# Refining a minibinder against a FAS1 domain protein

The binder covers a largely helical surface of a FAS1 domain-containing protein from Burkholderiales, where methionines and other nonpolar residues lie among lysines and acidic side chains.

Target sequence: MKTHSLPALLFAATLALSAGTANASDLVDTADTSGGFKMFLASVKAAGMTDSLRHQGPFTVFAPSDEAFAKLPEGEVESLMKDKAKLARMLSRHIVPGKLLVAEVKPGPVKTIQGDSIKLTSDNGMITVDGARVTQSDLKADNGVIQVIDKVILP

Starting minibinder, 89 residues: SFDDLTFDFGNVTEESLERFLEKVKKAKAEGLELGPKFIKLLEELIEMFKEAGDDKERRQDVKNRLVPFILLLEMPLRKAVRRYRRRNQ

Computed backbone of the complex, before any changes:
């Protein structure tokens, strides 16, 4: 009988391990699996920060979408392309220690992993980070959370 | 009419960028409207690949560093092609 032939039994037996593996995703894996962060992840790699995002934390990452990267002014693109240290400083403004879920956001300054501050706002559930709007929230990873933003945060 | 105006982001070399630049210049001469600094950015990318020289480690490092900026060319190019097709179709 098909009602008891146990797609559910095989599903359960093939494993919590498979579900556990999916739940064991670091921030880089989570962004990669979500899709639409090709430019952000390539920038992280270009700045030499991939291992930190995989293995350290917990972090909150304000990840610009590929569309957000496309909004970068041409002069800023040129500046970031020619200066790896500037690229790394810009990316560090997107990373905050700790897990900040959007329900827990308090308006005001928050220190980044580089020690400088970015400004969070919250108005009727609309969260901004230095003027960048959070468009998709609380993408959870093992070592942190991703908040998707619609502009790159510039110093 | 710009169907050959594609780029393989998985195989980025100085030579592939130079071939792409020539295709873009031809397309622009044939009426494709690109922003005035698109070609400048592409030329700067090629120049940075040239500065790596023949050292395999330096060439790979430059490739990794420039990937995000090469990806920035894709959306403006696609938009320009779509505008041209709408106007001429």
């Amino acid at each position: 009988m098909k009602t008891h032939s146990l797609p559910a039994l095989l599903f359960a037996a093939t494993l919590a391990l498979s579900a556990g593996t999916a739940n064991a995703s670091d921030l880089v894996d989570t962004a990669d699996t979500s899709g639409g962060f090709k430019m952000f992840l390539a920038s992280v790699k270009a700045a030499g920060m991939t291992d930190s995002l995989r293995h350290q934390g917990p972090f909150t990452v304000f990840a610009p979408s590929d569309e957000a990267f496309a909004k970068l002014p041409e002069g800023e693109v040129e500046s970031l392309m020619k200066d790896k240290a500037k690229l790394a400083r810009m990316l560090s403004r997107h990373i905050v220690p700790g897990k900040l879920l959007v329900a827990e956001v308090k308006p005001g300054p928050v220190k980044t992993i580089q020690g400088d501050s970015i400004k969070l706002t919250s108005d009727n559930g609309m969260i901004t980070v230095d003027g960048a709007r959070v468009t998709q929230s609380d993408l959870k990873a093992d070592n942190g959370v991703i908040q998707v933003i619609d502009k790159v945060i510039l110093p | 009419s710009f169907d050959d105006l594609t780029f393989d982001f998985g195989n980025v070399t100085e030579e592939s960028l130079e071939r792409f630049l020539e295709k873009v210049k031809k397309a622009k001469a044939e009426g494709l409207e690109l922003g005035p600094k698109f070609i400048k950015l592409l030329e700067e990318l090629i120049e940075m690949f040239k500065e790596a020289g023949d050292d395999k480690e330096r060439r790979q490092d430059v490739k990794n560093r420039l990937v995000p900026f090469i990806l920035l060319l894709e959306m403006p190019l696609r938009k320009a092609v779509r505008r041209y097709r709408r106007r001429n179709q």

All structures and binding outcomes here come from computation, not measurement. Each design alters the incumbent, the best binder so far, and every replacement is in the binder.

## 1. P68L + M75I

In the binder's third helix, P68 rests on target A42, S43 and A46, and M75 on target E67 and A70. If we introduce P68L + M75I, the prediction is much tighter binding.

L68 keeps target A42 and S43 and reaches M39 and M81, while I75 meets target M39 and A70. Binder D61 also gains a salt bridge to target K84. Leucine probably suits both the helix and the methionine surface better than proline, though neither replacement can be credited alone. Both are carried forward.

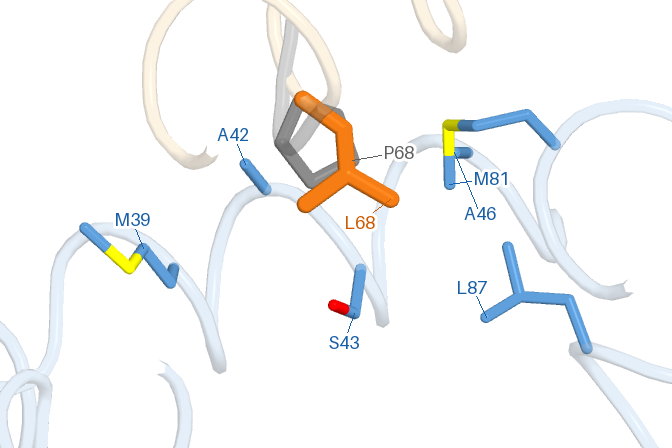
P68L beside target M39, A42, S43 and M81, with the old side chain gray, the new one orange and target residues blue. Dashes in these pictures mark polar contacts in a single prediction; the discussion ignores those that don't recur across predictions.

## 2. L45K + L72F

Binder L45, in the second helix, grazes target M81, while binder L72, in the third, lies against target M39 and F69. Under this variant, the predicted interaction is strongly disfavoured.

F72 adds target L72 and V77, but K45 only brushes target M81 and K82, and binder E44 loses its salt bridge to K82. Placing lysine beside lysine may be costly, although the pair leaves the cause open.

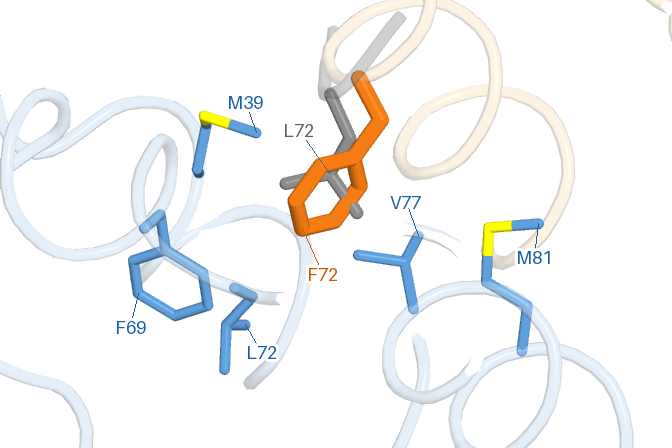
L72F with target M39, F69, L72 and V77.

## 3. F69W

Binder F69, in the third helix, sits on target V77 and M81. The computed consequence of F69W is greatly weakened binding.

Tryptophan keeps both partners, but binder K37 and F38 lose target E74, and binder L68 loses target M39. The larger ring seems to disturb the surrounding fit.

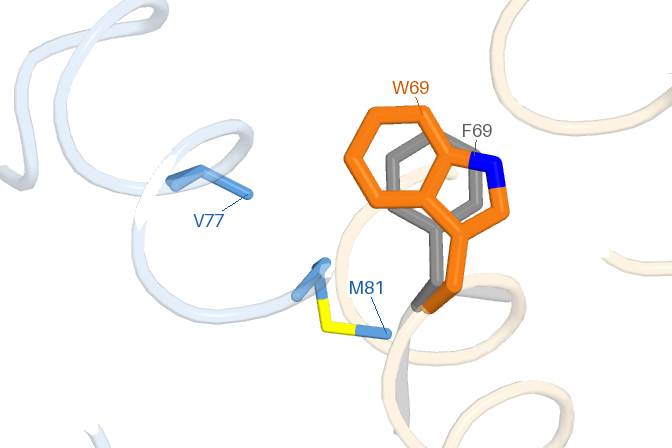
F69W with target V77 and M81.

## 4. E44Q + R65K

Binder E44, in the second helix, pairs with target K82, and R65, in the third, hydrogen-bonds to the backbone of target M81. As for E44Q + R65K, the binder is expected to end up binding far worse.

Q44 finds no lasting partner, and K65 only skims target A46 and M81. These conservative replacements remove both polar links, and either loss could matter.

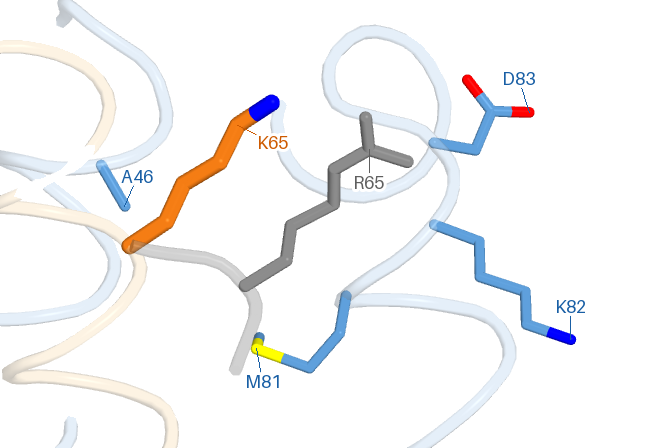
R65K with target A46, M81 and K82.

## 5. L68K + F69I

Binder L68 touches target M39, A42, S43 and M81, and binder F69 touches target V77 and M81. Against the incumbent, L68K + F69I is predicted to be far weaker.

No reliable binding arrangement emerges. Burying a charge among methionines is a plausible cause, as is losing the aromatic ring.

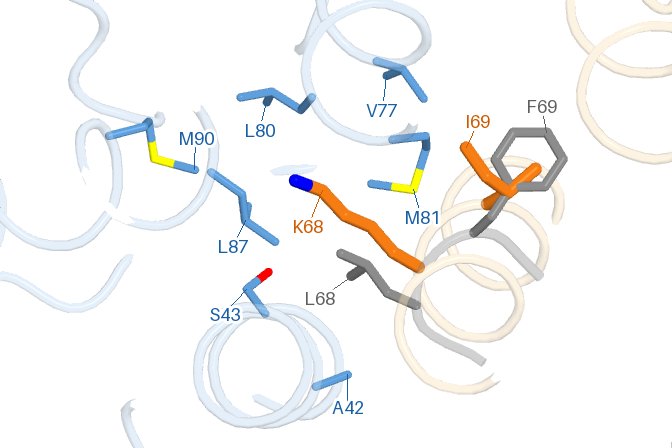
L68K + F69I laid onto the earlier design's pose, with target A42, S43, V77 and M81.

## 6. P76H

Binder P76, in the third helix, has no persistent target partner. If we introduce P76H, we see tighter binding in the model.

Histidine hydrogen-bonds to the backbone of target A70, and binder L41 and L72 gain contact with target V77. Binder I75 moves from target A70 to D66. The new bond may help, as may relieving the helix of a proline. P76H joins the incumbent.

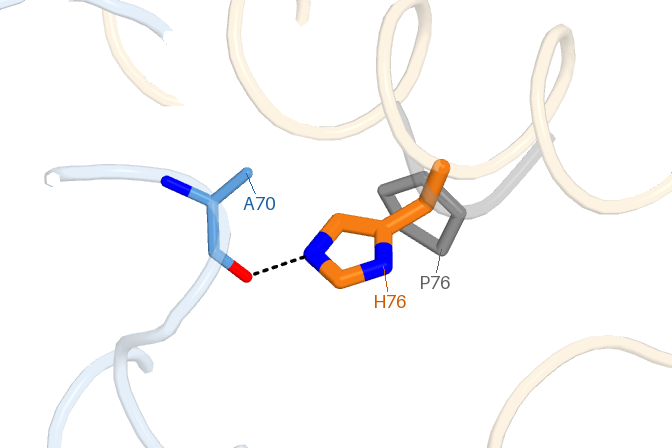
P76H with target A70.

## 7. L72N

Binder L72 now rests on target M39, A70 and V77. Under L72N, the modelled interaction is heavily disfavoured.

Asparagine touches target M39, V77 and M81, while binder K37 loses its links to target E74 and E78. These greasy neighbours probably offer an amide little in return for the water it sheds.

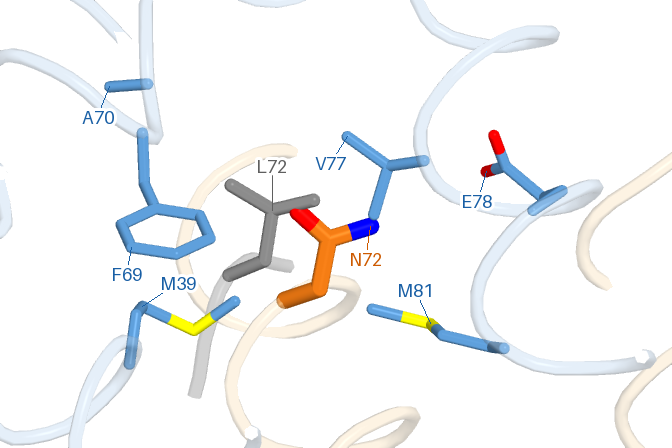
L72N with target M39, A70, V77 and M81.

## 8. F69S

Binder F69 still covers target V77 and M81. The predicted consequence of F69S is weakened binding.

Serine scarcely reaches M81, and binder L41 and L45 lose target V77 and M81, respectively. Since tryptophan also fares poorly, this site appears to need a closely matched nonpolar volume.

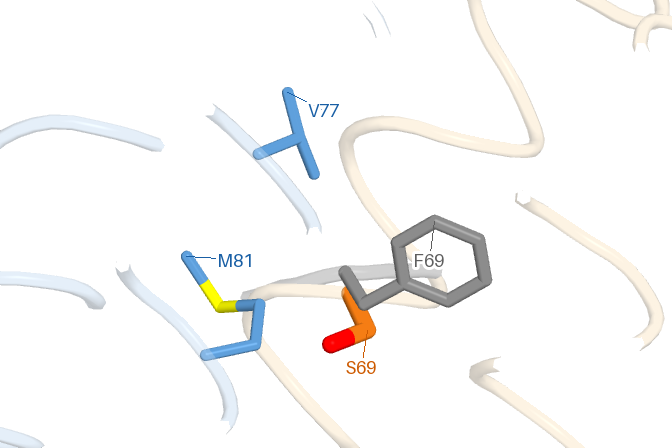
F69S with target V77 and M81.

## 9. L41R + D61F

Binder L41, in the second helix, contacts target V77, E78 and M81, while D61, in the third, pairs with target K84. As for L41R + D61F, the binder ends up binding much worse in the prediction.

The complex cannot be modelled with confidence. The pair puts a charge by nonpolar residues and removes a salt bridge, and either could be responsible.

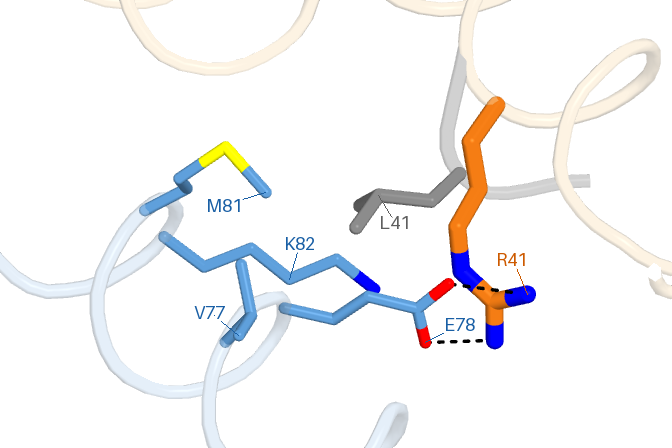
L41R with target V77, E78 and M81.

## 10. K37F

Binder K37, in the second helix, touches target E74, shares a backbone hydrogen bond with it and forms a salt bridge to target E78. Compared with the incumbent, K37F is computed to be stronger.

Phenylalanine lies across target E74, V77 and E78. Covering the valine and the glutamates' carbon stems may be worth more than an exposed ion pair. The gain comes despite binder H76 losing its hydrogen bond. K37F is carried forward.

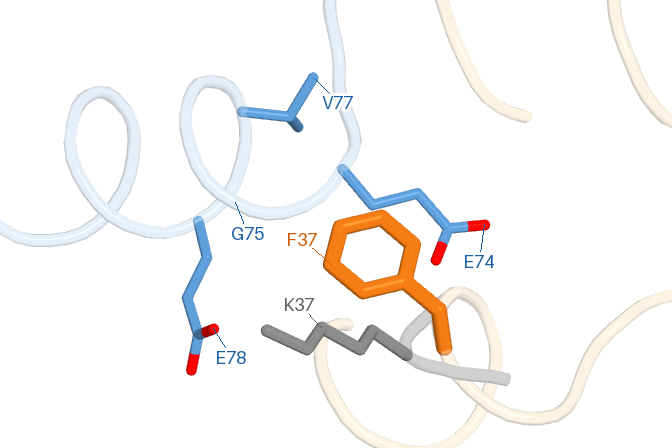
K37F with target E74, V77 and E78.

## 11. N64P + F69A

In the third helix, binder N64 touches target K45 and A46, and binder F69 touches target V77 and M81. If we introduce N64P + F69A, much looser binding is expected.

Proline keeps the same partners, but alanine hardly meets M81, and binder L45 loses that residue too. This echoes F69S, although proline may also strain the helix.

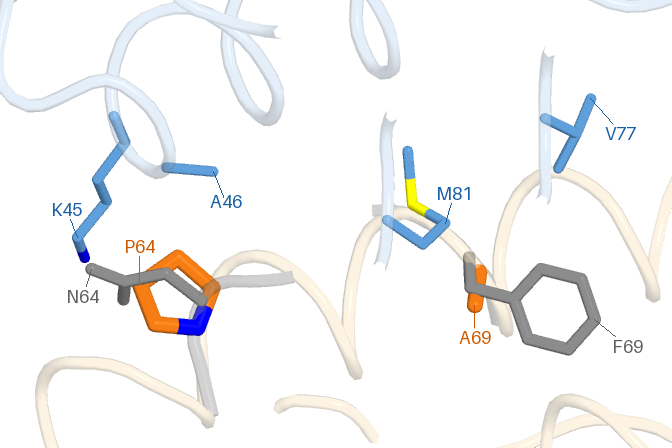
N64P + F69A with target K45, A46, V77 and M81.

## 12. R65N

Binder R65 leans on target M81 and hydrogen-bonds to its backbone. Under R65N, the interaction is predicted to be disfavoured.

Asparagine retains both interactions, while binder L68 loses target L87. The contacts explain little, but the hydrogen bond alone seems insufficient; arginine's length or charge may matter.

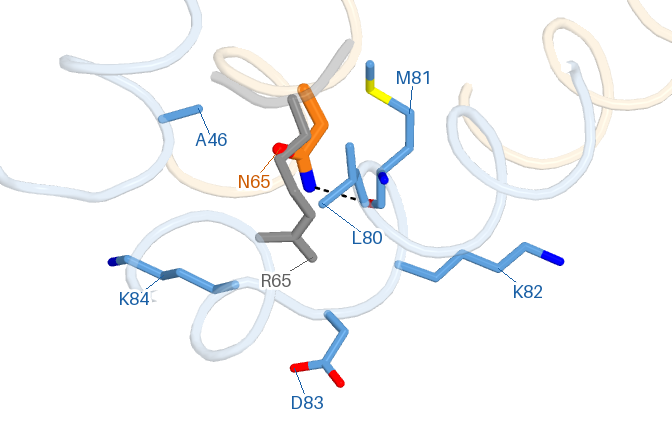
R65N with target L80, M81 and K82.

## 13. G10D

Binder G10 lies in a loop and makes no sustained target contact. The modelled consequence of G10D is preserved binding.

Aspartate likewise finds no partner, consistent with a position outside the interface. The incumbent stands.

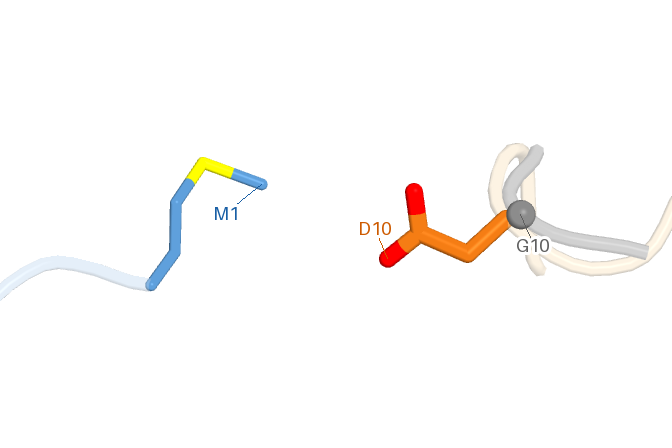
G10D with target M1.

## 14. L71Y

Binder L71, in the third helix, rests against target K38 and M39. As for L71Y, the binder is predicted to bind about as well as before.

Tyrosine keeps both and adds target A42. There seems to be room for a ring but little reward, and leucine stays.

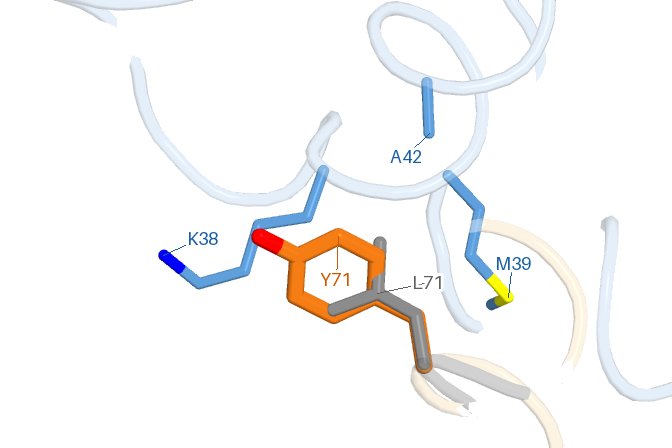
L71Y with target K38, M39 and A42.

## 15. L72F

Binder L72 contacts target M39, A70 and V77. Set against the incumbent, L72F is computed to be roughly equivalent.

The ring keeps these partners and adds target F69, so either nonpolar side chain appears to fit. This points to L45K as the liability in design 2, though the binder has changed since. Leucine is retained.

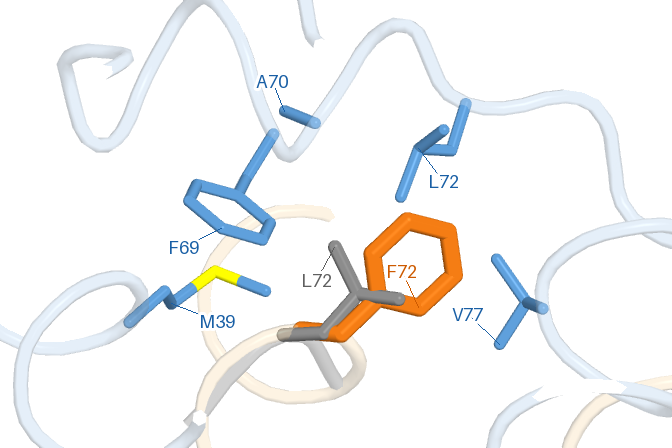
L72F with target M39, F69, A70 and V77.

## 16. L41F + L72R

Binder L41 touches target E78 and M81, and binder L72 touches target M39, A70 and V77. If we introduce L41F + L72R, the model gives far looser binding.

No dependable placement is found. Arginine at a site that tolerates phenylalanine but not asparagine is a likely cause, although crowding by F41 cannot be excluded.

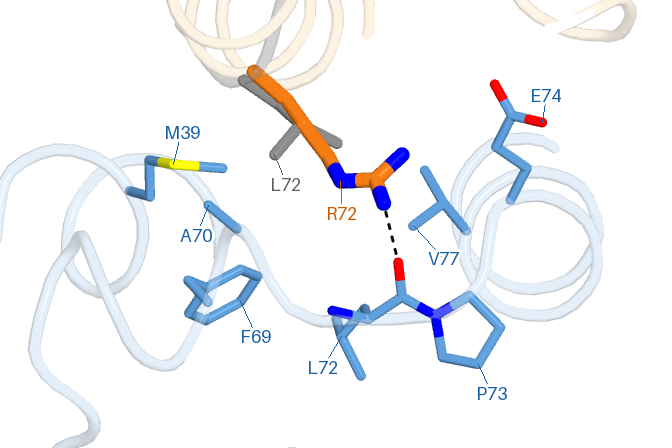
L72R with target M39, F69, A70 and V77.

## 17. R65E

Binder R65 contacts target M81 and bonds to its backbone. Under R65E, the computed interaction is sharply disfavoured.

Glutamate holds no stable contact, and the binder shifts, losing F37's contact with target E74 and E44's salt bridge to target K82. Glutamate cannot donate a hydrogen bond to a backbone carbonyl, which may contribute to the shift.

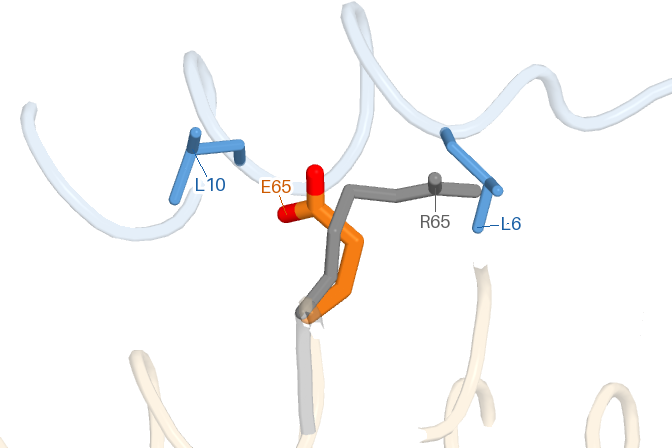
R65E with target L6 and L10, the old binder laid onto the new pose.

## What the target asks of a binder

The best design is design 10, which carries K37F + P68L + M75I + P76H. It has a confidently modelled interface and is predicted to bind far better than the start.

Final sequence: SFDDLTFDFGNVTEESLERFLEKVKKAKAEGLELGPFFIKLLEELIEMFKEAGDDKERRQDVKNRLVLFILLLEIHLRKAVRRYRRRNQ

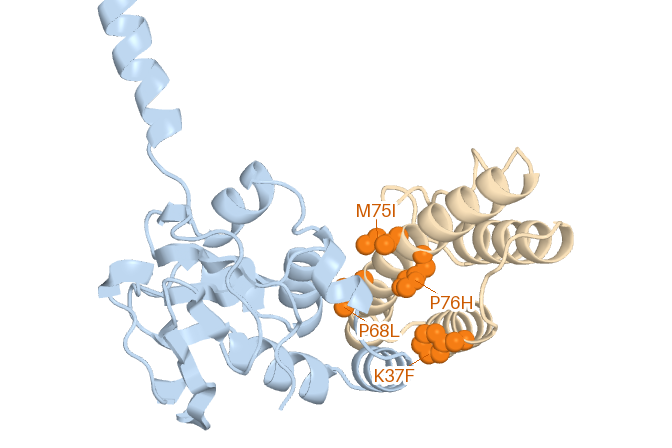
The final complex, target pale blue and binder pale orange, with side chains that differ from the start as orange spheres.

The predictions favor nonpolar coverage of target M39, V77 and M81. Binder L68, F69 and L72 form the centre, flanked by F37, L41, L45, L71 and I75. Position 69 does best with phenylalanine, whereas 72 accepts leucine or phenylalanine and 71 accepts leucine or tyrosine.

Around this patch, they favor arginine at binder position 65, against the backbone of target M81, and histidine over proline at 76. Binder E44 and D61 pair with target K82 and K84, though neither is tested alone.

The predictions argue against shrinking or enlarging binder F69, making position 72 polar, or exchanging R65 for asparagine or glutamate. Positive charges at binder positions 41, 45, 68 and 72 also look best avoided, although that evidence comes only from paired replacements.